Refining a nanobody against a YbaB/EbfC family protein

The nanobody covers a surface of helices and neighboring loops, partly nonpolar and partly charged, on a YbaB/EbfC DNA-binding family protein from Nocardiaceae. All structures and effects on binding here are computed, not measured.

Target sequence: MFPPTPPPAGTTAAVSNRSGTVSVRTTEQGLPLDLRIDPRELRYGGQRLADEILTLCRRSAMEAGARRRDELARDGMPAEILDKLGLPTRADVAAAQAIEDEEEPTPTSWMRPL

Starting nanobody: QVQLQESGGGLEQAGDSLRLSCAASGLNHNSEDLGWFRQAPGKEREFVAYIYWREGSPYYTNSVKGRFTISRDNAKNTVYLQMNSLKPEDTAVYYCARHRKHTRFLFNEKSSYWGQGTQVTVSS

In silico complex, binder last:
Amino acid sequence: MFPPTPPPAGTTAAVSNRSGTVSVRTTEQGLPLDLRIDPRELRYGGQRLADEILTLCRRSAMEAGARRRDELARDGMPAEILDKLGLPTRADVAAAQAIEDEEEPTPTSWMRPL
Amino acid sequence: QVQLQESGGGLEQAGDSLRLSCAASGLNHNSEDLGWFRQAPGKEREFVAYIYWREGSPYYTNSVKGRFTISRDNAKNTVYLQMNSLKPEDTAVYYCARHRKHTRFLFNEKSSYWGQGTQVTVSS
Repeated sequence: MFPPTPPPAGTTAAVSNRSGTVSVRTTEQGLPLDLRIDPRELRYGGQRLADEILTLCRRSAMEAGARRRDELARDGMPAEILDKLGLPTRADVAAAQAIEDEEEPTPTSWMRPL
Repeated sequence: QVQLQESGGGLEQAGDSLRLSCAASGLNHNSEDLGWFRQAPGKEREFVAYIYWREGSPYYTNSVKGRFTISRDNAKNTVYLQMNSLKPEDTAVYYCARHRKHTRFLFNEKSSYWGQGTQVTVSS
């Protein structure tokens, strides 16, 4: 008999937008596991919310990957293996966040309250 | 779904040998590799050995180099850890782990990165 897998193996992360009104938790690959939306966000149109959720999923996946990198590094896995696995560093997360902040879609035309 | 099942643990005396197996059903050979970690009582989990599945190239932590050999059988999707010249310090639960390359934004979730573990005990 094959025993069940007792602990969850994958690393996850949760991230929120700046206002804290949308929060997602994903796996390292960006699979959404949990999503919380403050009802106030529903006033700004579905496409804006969808784009924000996708952005948060990308951020969450990168954060989860960096956490897995940190865990494996603490276990003694060498950086050579971690790099070949494509696991982001904390610097990679910070750099990606800076780019997203600069290139965030200009939402004013479709973010106005209805 | 990928599942990992370790076997081969047991009680051995110092200087003896033991071979661990990890069967990894559903492994994607292009994007996934296997490795061994261990956790001794009262200690943090530590990396032991890794095999790049496609290349077959091994990597070992310093404390096991020359004593342990990791290998694979592609046909059986199985990795082995041959542990020679066992020491009491090798006593631990040994875990097989699957390491998937990090890729952005996939929807195909993985079920597990770690097996159940197999106990290895080495008496002096």

Numbering is sequential along each chain, and every replacement is in the nanobody.

What does Y50D/E55D/K101I do, given that Y50 rests on target M77 and I81, E55 pairs with target K84, and K101 touches target L85? It brings a predicted loss, so the starting design stays. No reliable pose emerges, but aspartate's charge may be unwelcome beside those nonpolar side chains.

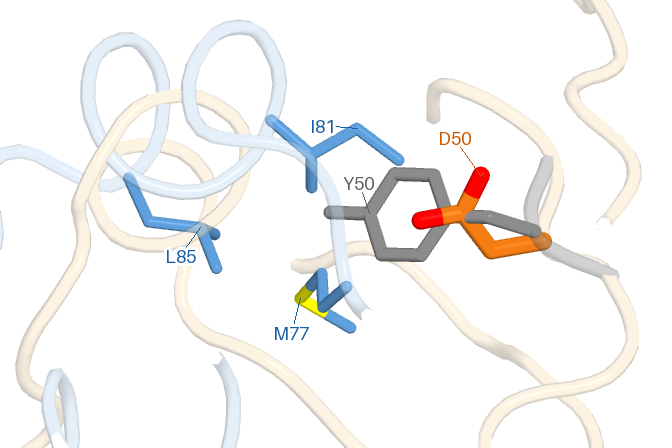
Y50D is overlaid on the earlier pose, with the old side chain gray, the new one orange, and target M77, I81 and L85 blue. Only one of the repeated predictions is pictured each time, with dashes for its possible hydrogen bonds; only those that persist from model to model count as bonds in the text.

What if F107S removes the CDR3 ring lying against target P32? The variant is predicted to bind better and becomes the running best. S107 meets target Q29, and S111 gains hydrogen bonds to target E28 and Q29, although E55 loses its salt bridge. A small side chain probably lets the two loops settle together.

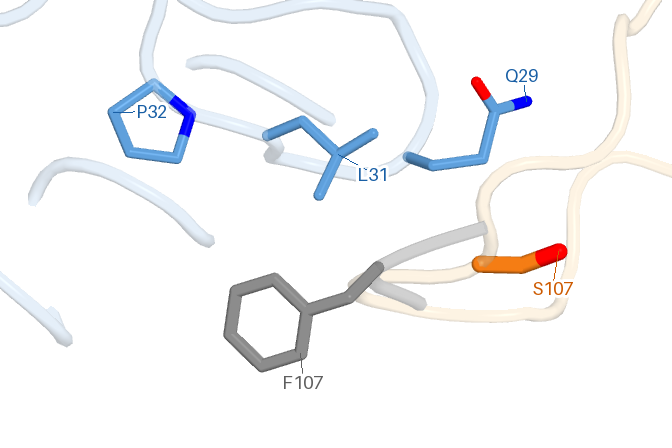
F107S is shown with target Q29, L31 and P32.

How does D33L/H102Y/R104F fare, when D33 in CDR1 has no steady partner, H102 lies against target E28 and G86 through P88, and R104 grazes target Q29? A predicted gain carries all three forward. L33 contacts target I81 and L85, Y102 reaches target A61, M62 and G65, and F104 covers target G30, C57, R58 and A61. Burying more helical surface likely helps, though no single replacement can take the credit.

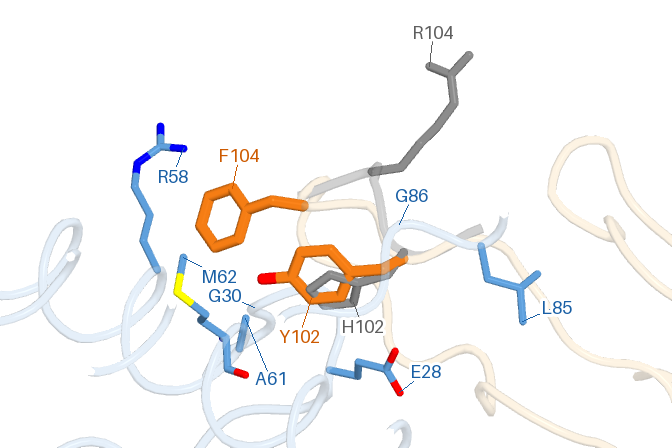
H102Y and R104F appear among target E28, G30, R58, A61, M62 and L85.

With F104 on that helix and S111 bonded to target E28 and Q29, what follows from F104A/S111T? The pair is predicted to bind worse and is dropped. A104 only brushes target Q29, and T111 keeps just the E28 bond. Lost packing, lost hydrogen bonding or both could be responsible.

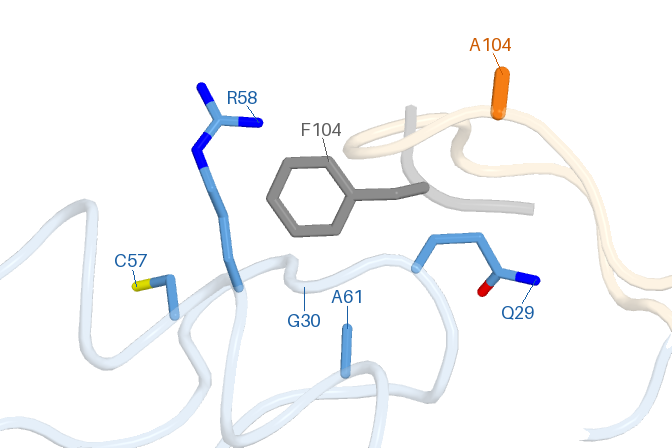
F104A is drawn with target Q29, G30, C57, R58 and A61.

Does T103A matter, at a CDR3 position that skims target E28 and Q29? Predicted binding is essentially unchanged, and T103 stays. Alanine makes the same faint contacts, suggesting that this side chain contributes little.

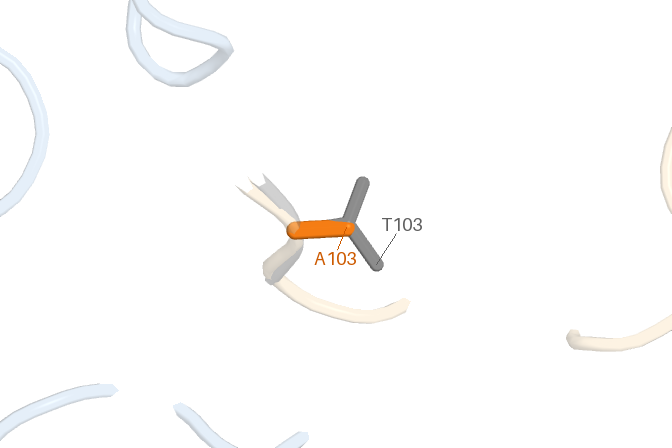
T103A is shown with no target residue near enough to draw.

What comes of R100T/F104M/S111D, where R100 lightly touches target Q29 and L85, F104 covers the helix, and S111 bonds to target E28 and Q29? The predicted loss is large, and the running best stands. Without a dependable pose the cause is uncertain, but D111 may repel target E28, and methionine lacks the ring's flat face.

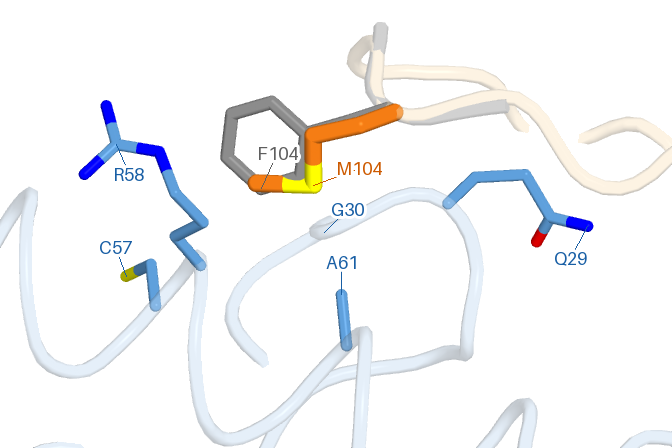
F104M appears beside target G30, C57, R58 and A61.

And S107H/S111N, when S107 touches target Q29 and makes a backbone hydrogen bond to target T27, while S111 holds target E28 and Q29? This variant is predicted to bind far worse and is set aside. N111 preserves serine's contacts, but H107 loses the T27 bond and L106 loses its backbone bond to target Q29. Histidine's bulk may push the loops apart, though its effect is not isolated.

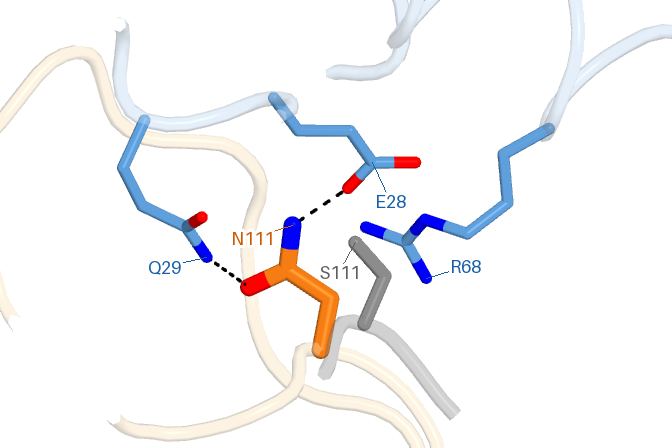
S111N is shown with target E28, Q29 and R68.

How does Y59H/S112Y compare, given that Y59 in CDR2 leans on target E80 and I81 and S112 hydrogen-bonds to target R68? It gives a predicted loss and is not kept. H59 retains only I81, while Y112 spreads over target P8, A9, G10 and R68, bonding to the P8 backbone instead. These additions may not repay the interactions surrendered.

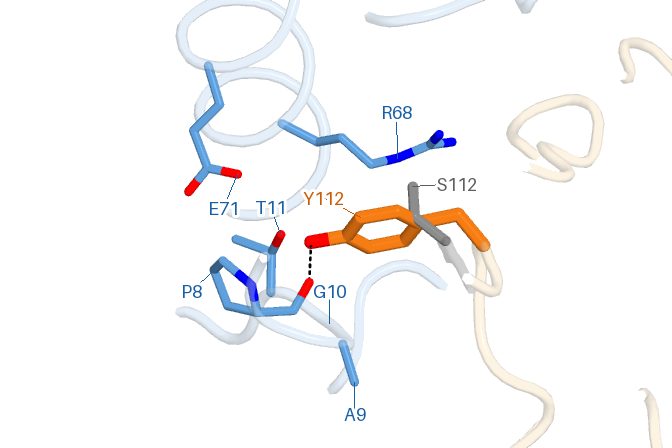
S112Y is drawn with target P8, A9, G10 and R68.

What happens when S107Y alone replaces the serine beside target T27 and Q29? Predicted binding worsens, so serine remains. Y107 scarcely reaches target L31, and the backbone bonds from 107 to target T27 and from L106 to target Q29 disappear. As with phenylalanine and histidine, a ring seems too bulky here.

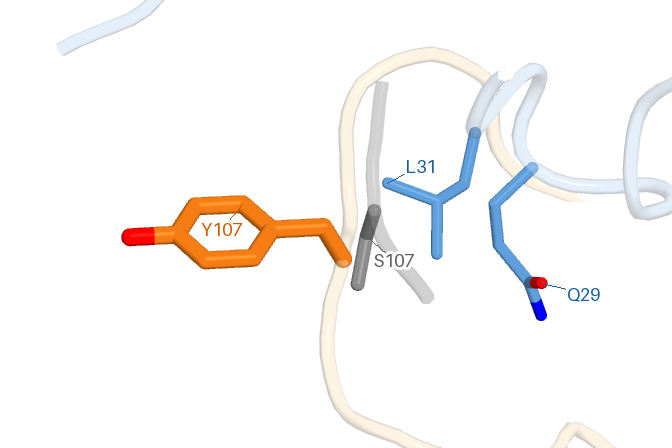
S107Y appears with target Q29 and L31.

Where does R100L/F104L/S111N lead, starting from R100's faint contacts, F104's hold on the helix and S111's bonds to target E28 and Q29? It leads to a predicted loss, leaving the running best in place. L100 makes a backbone bond to target R68, but L104 loses target C57 and R58, and N111 loses the Q29 bond. Leucine may be too small for the patch, although the other replacements cloud that reading.

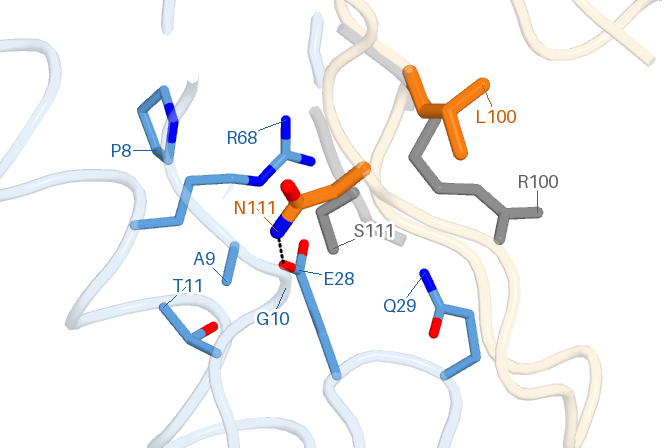
S111N and R100L are shown with target P8 through T11, E28, Q29 and R68.

What about L33D/L106V, with L33 against target I81 and L85, and L106 touching target G30 while pairing backbones with target Q29? A large predicted loss rules it out. The complex cannot be modelled with confidence. Charge beside the nonpolar patch is a plausible cause, as is valine branching close to the paired backbone.

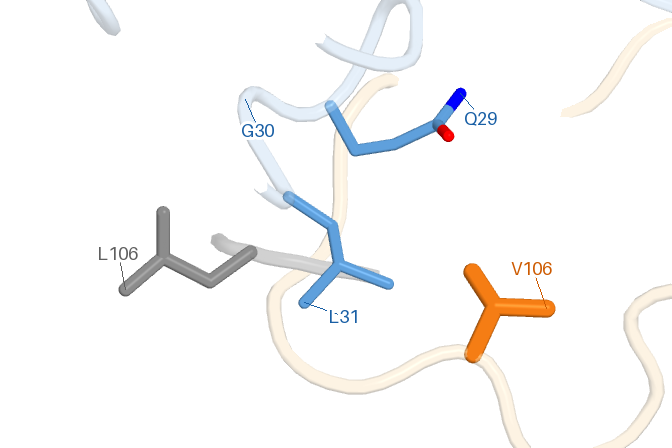
L106V is overlaid on the earlier pose beside target Q29, G30 and L31.

What results from Y52W/F105I, where Y52 in CDR2 touches target K84 and F105 pairs backbones with target Q29? The design is predicted to bind better and becomes the running best. W52 spans target K84 and L85, while I105 keeps the backbone bond and also nestles against Q29. Either addition could explain the gain.

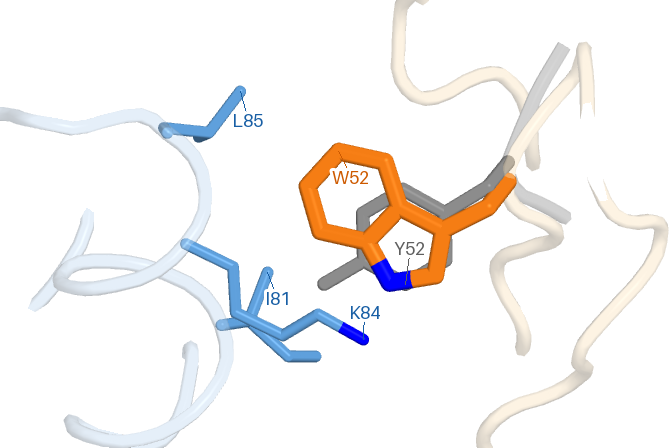
Y52W is drawn with target I81, K84 and L85.

How does L106S/S111Y turn out, given L106's contacts with target Q29 and G30 and S111's with target E28, Q29 and R68? It is predicted to bind far worse and is discarded. S106 loses the backbone bond, and Y111 trades its hydrogen bonds for packing against target E28, R68, L85 and L87. Extra bulk apparently cannot substitute for the close polar fit between the loops.

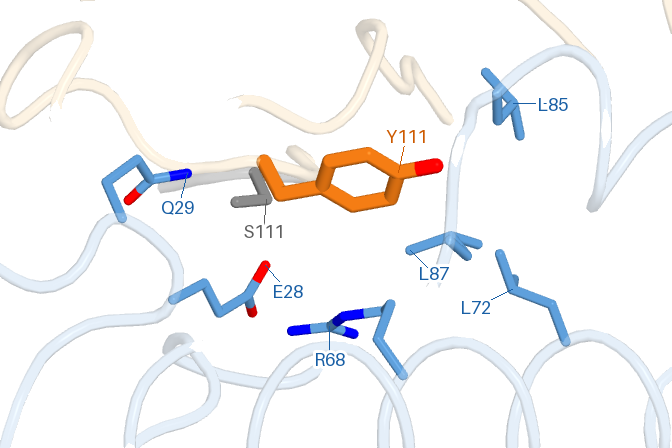
S111Y appears among target E28, Q29, R68, L85 and L87.

What does W52D/Y102F change, when W52 covers target K84 and L85, and Y102 hydrogen-bonds to the backbone of target M62? Predicted binding holds about level, and neither replacement is adopted in this round. D52 forms a salt bridge with target K84, and F102 keeps the ring's packing without the M62 bond. The hydroxyl looks dispensable, and the charge pair may offset tryptophan's lost contacts.

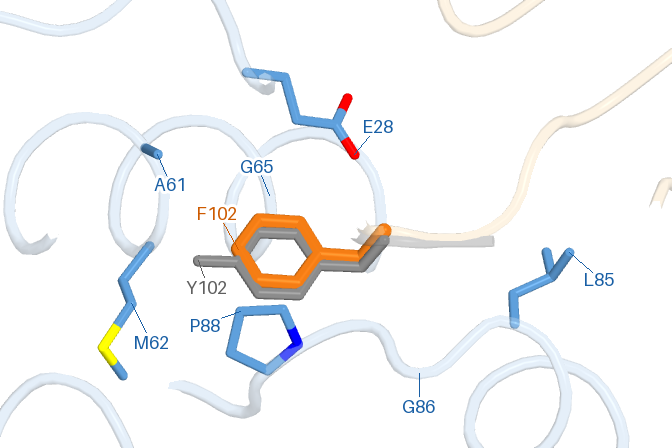
Y102F is shown with target E28, A61, M62, G65 and L85.

What of Y59G/Y102F, which removes the side chain touching target E80 and I81 along with the hydroxyl near target M62? A predicted gain makes this the running best. G59 has no steady partner, F102 packs as in the previous round, and F47 and H99 gain packing on target D75 and L72, respectively. Glycine may let the nanobody seat differently, but the contacts do not clearly explain the result.

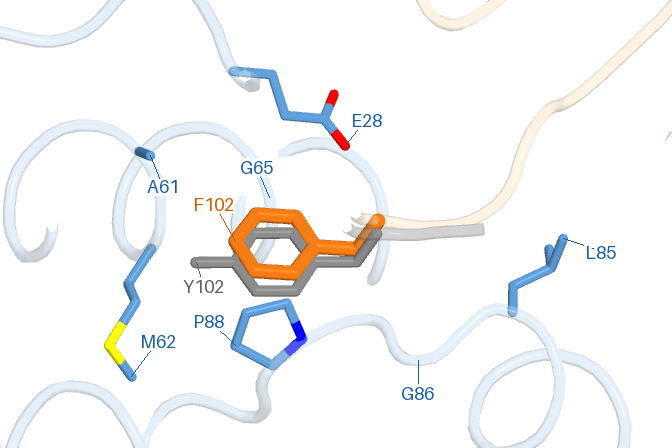
Y102F is drawn with target A61, M62, G65, G86 and P88.

Does F104Y make a difference to the ring lying on target G30, L54, C57, R58 and A61? Predicted binding is much the same, so F104 stays. Y104 keeps all those contacts except L54, suggesting that the ring matters more than the hydroxyl.

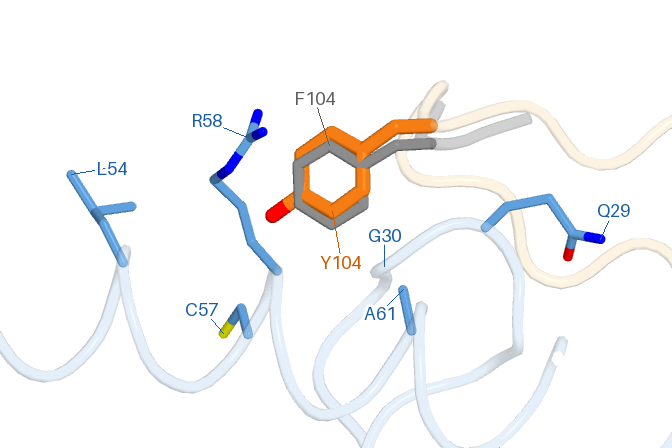
F104Y appears beside target G30, L54, C57, R58 and A61.

The overall best design carries D33L/Y52W/Y59G/H102F/R104F/F105I/F107S and is predicted to bind far better than the start.

Final nanobody: QVQLQESGGGLEQAGDSLRLSCAASGLNHNSELLGWFRQAPGKEREFVAYIWWREGSPGYTNSVKGRFTISRDNAKNTVYLQMNSLKPEDTAVYYCARHRKFTFILSNEKSSYWGQGTQVTVSS

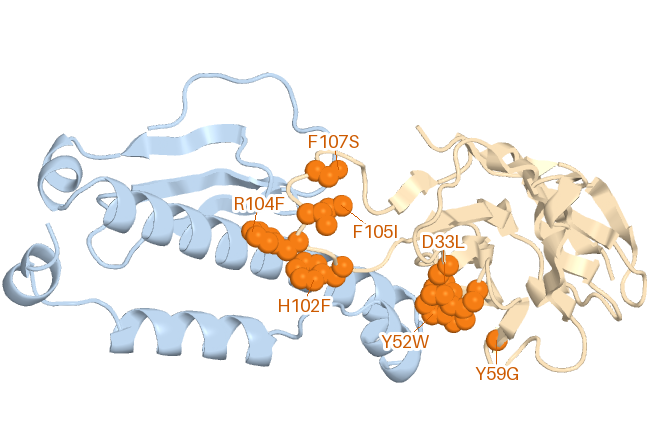
The final complex shows the target in pale blue and the nanobody in pale orange, with side chains that differ from the start as orange spheres.

Against this target, the predictions favor aromatic rings at nanobody positions 102 and 104, covering the target helix from L54 to G65. They also favor a CDR3 that hugs target T27 through G30, with backbone bonds from I105, L106 and a small S107, and hydrogen bonds from S111. Nonpolar L33, F37, F47 and Y50 cover the target patch around M77, I81 and L85, while framework R45 pairs with target D75. Position 52 appears able to meet target K84 by either packing or charge, and 59 needs no side chain.

The predictions disfavor a ring at 107. On less certain evidence from combined replacements, they also argue against aspartate at 33 or 50, nonaromatic residues at 104, and replacing L106 or S111.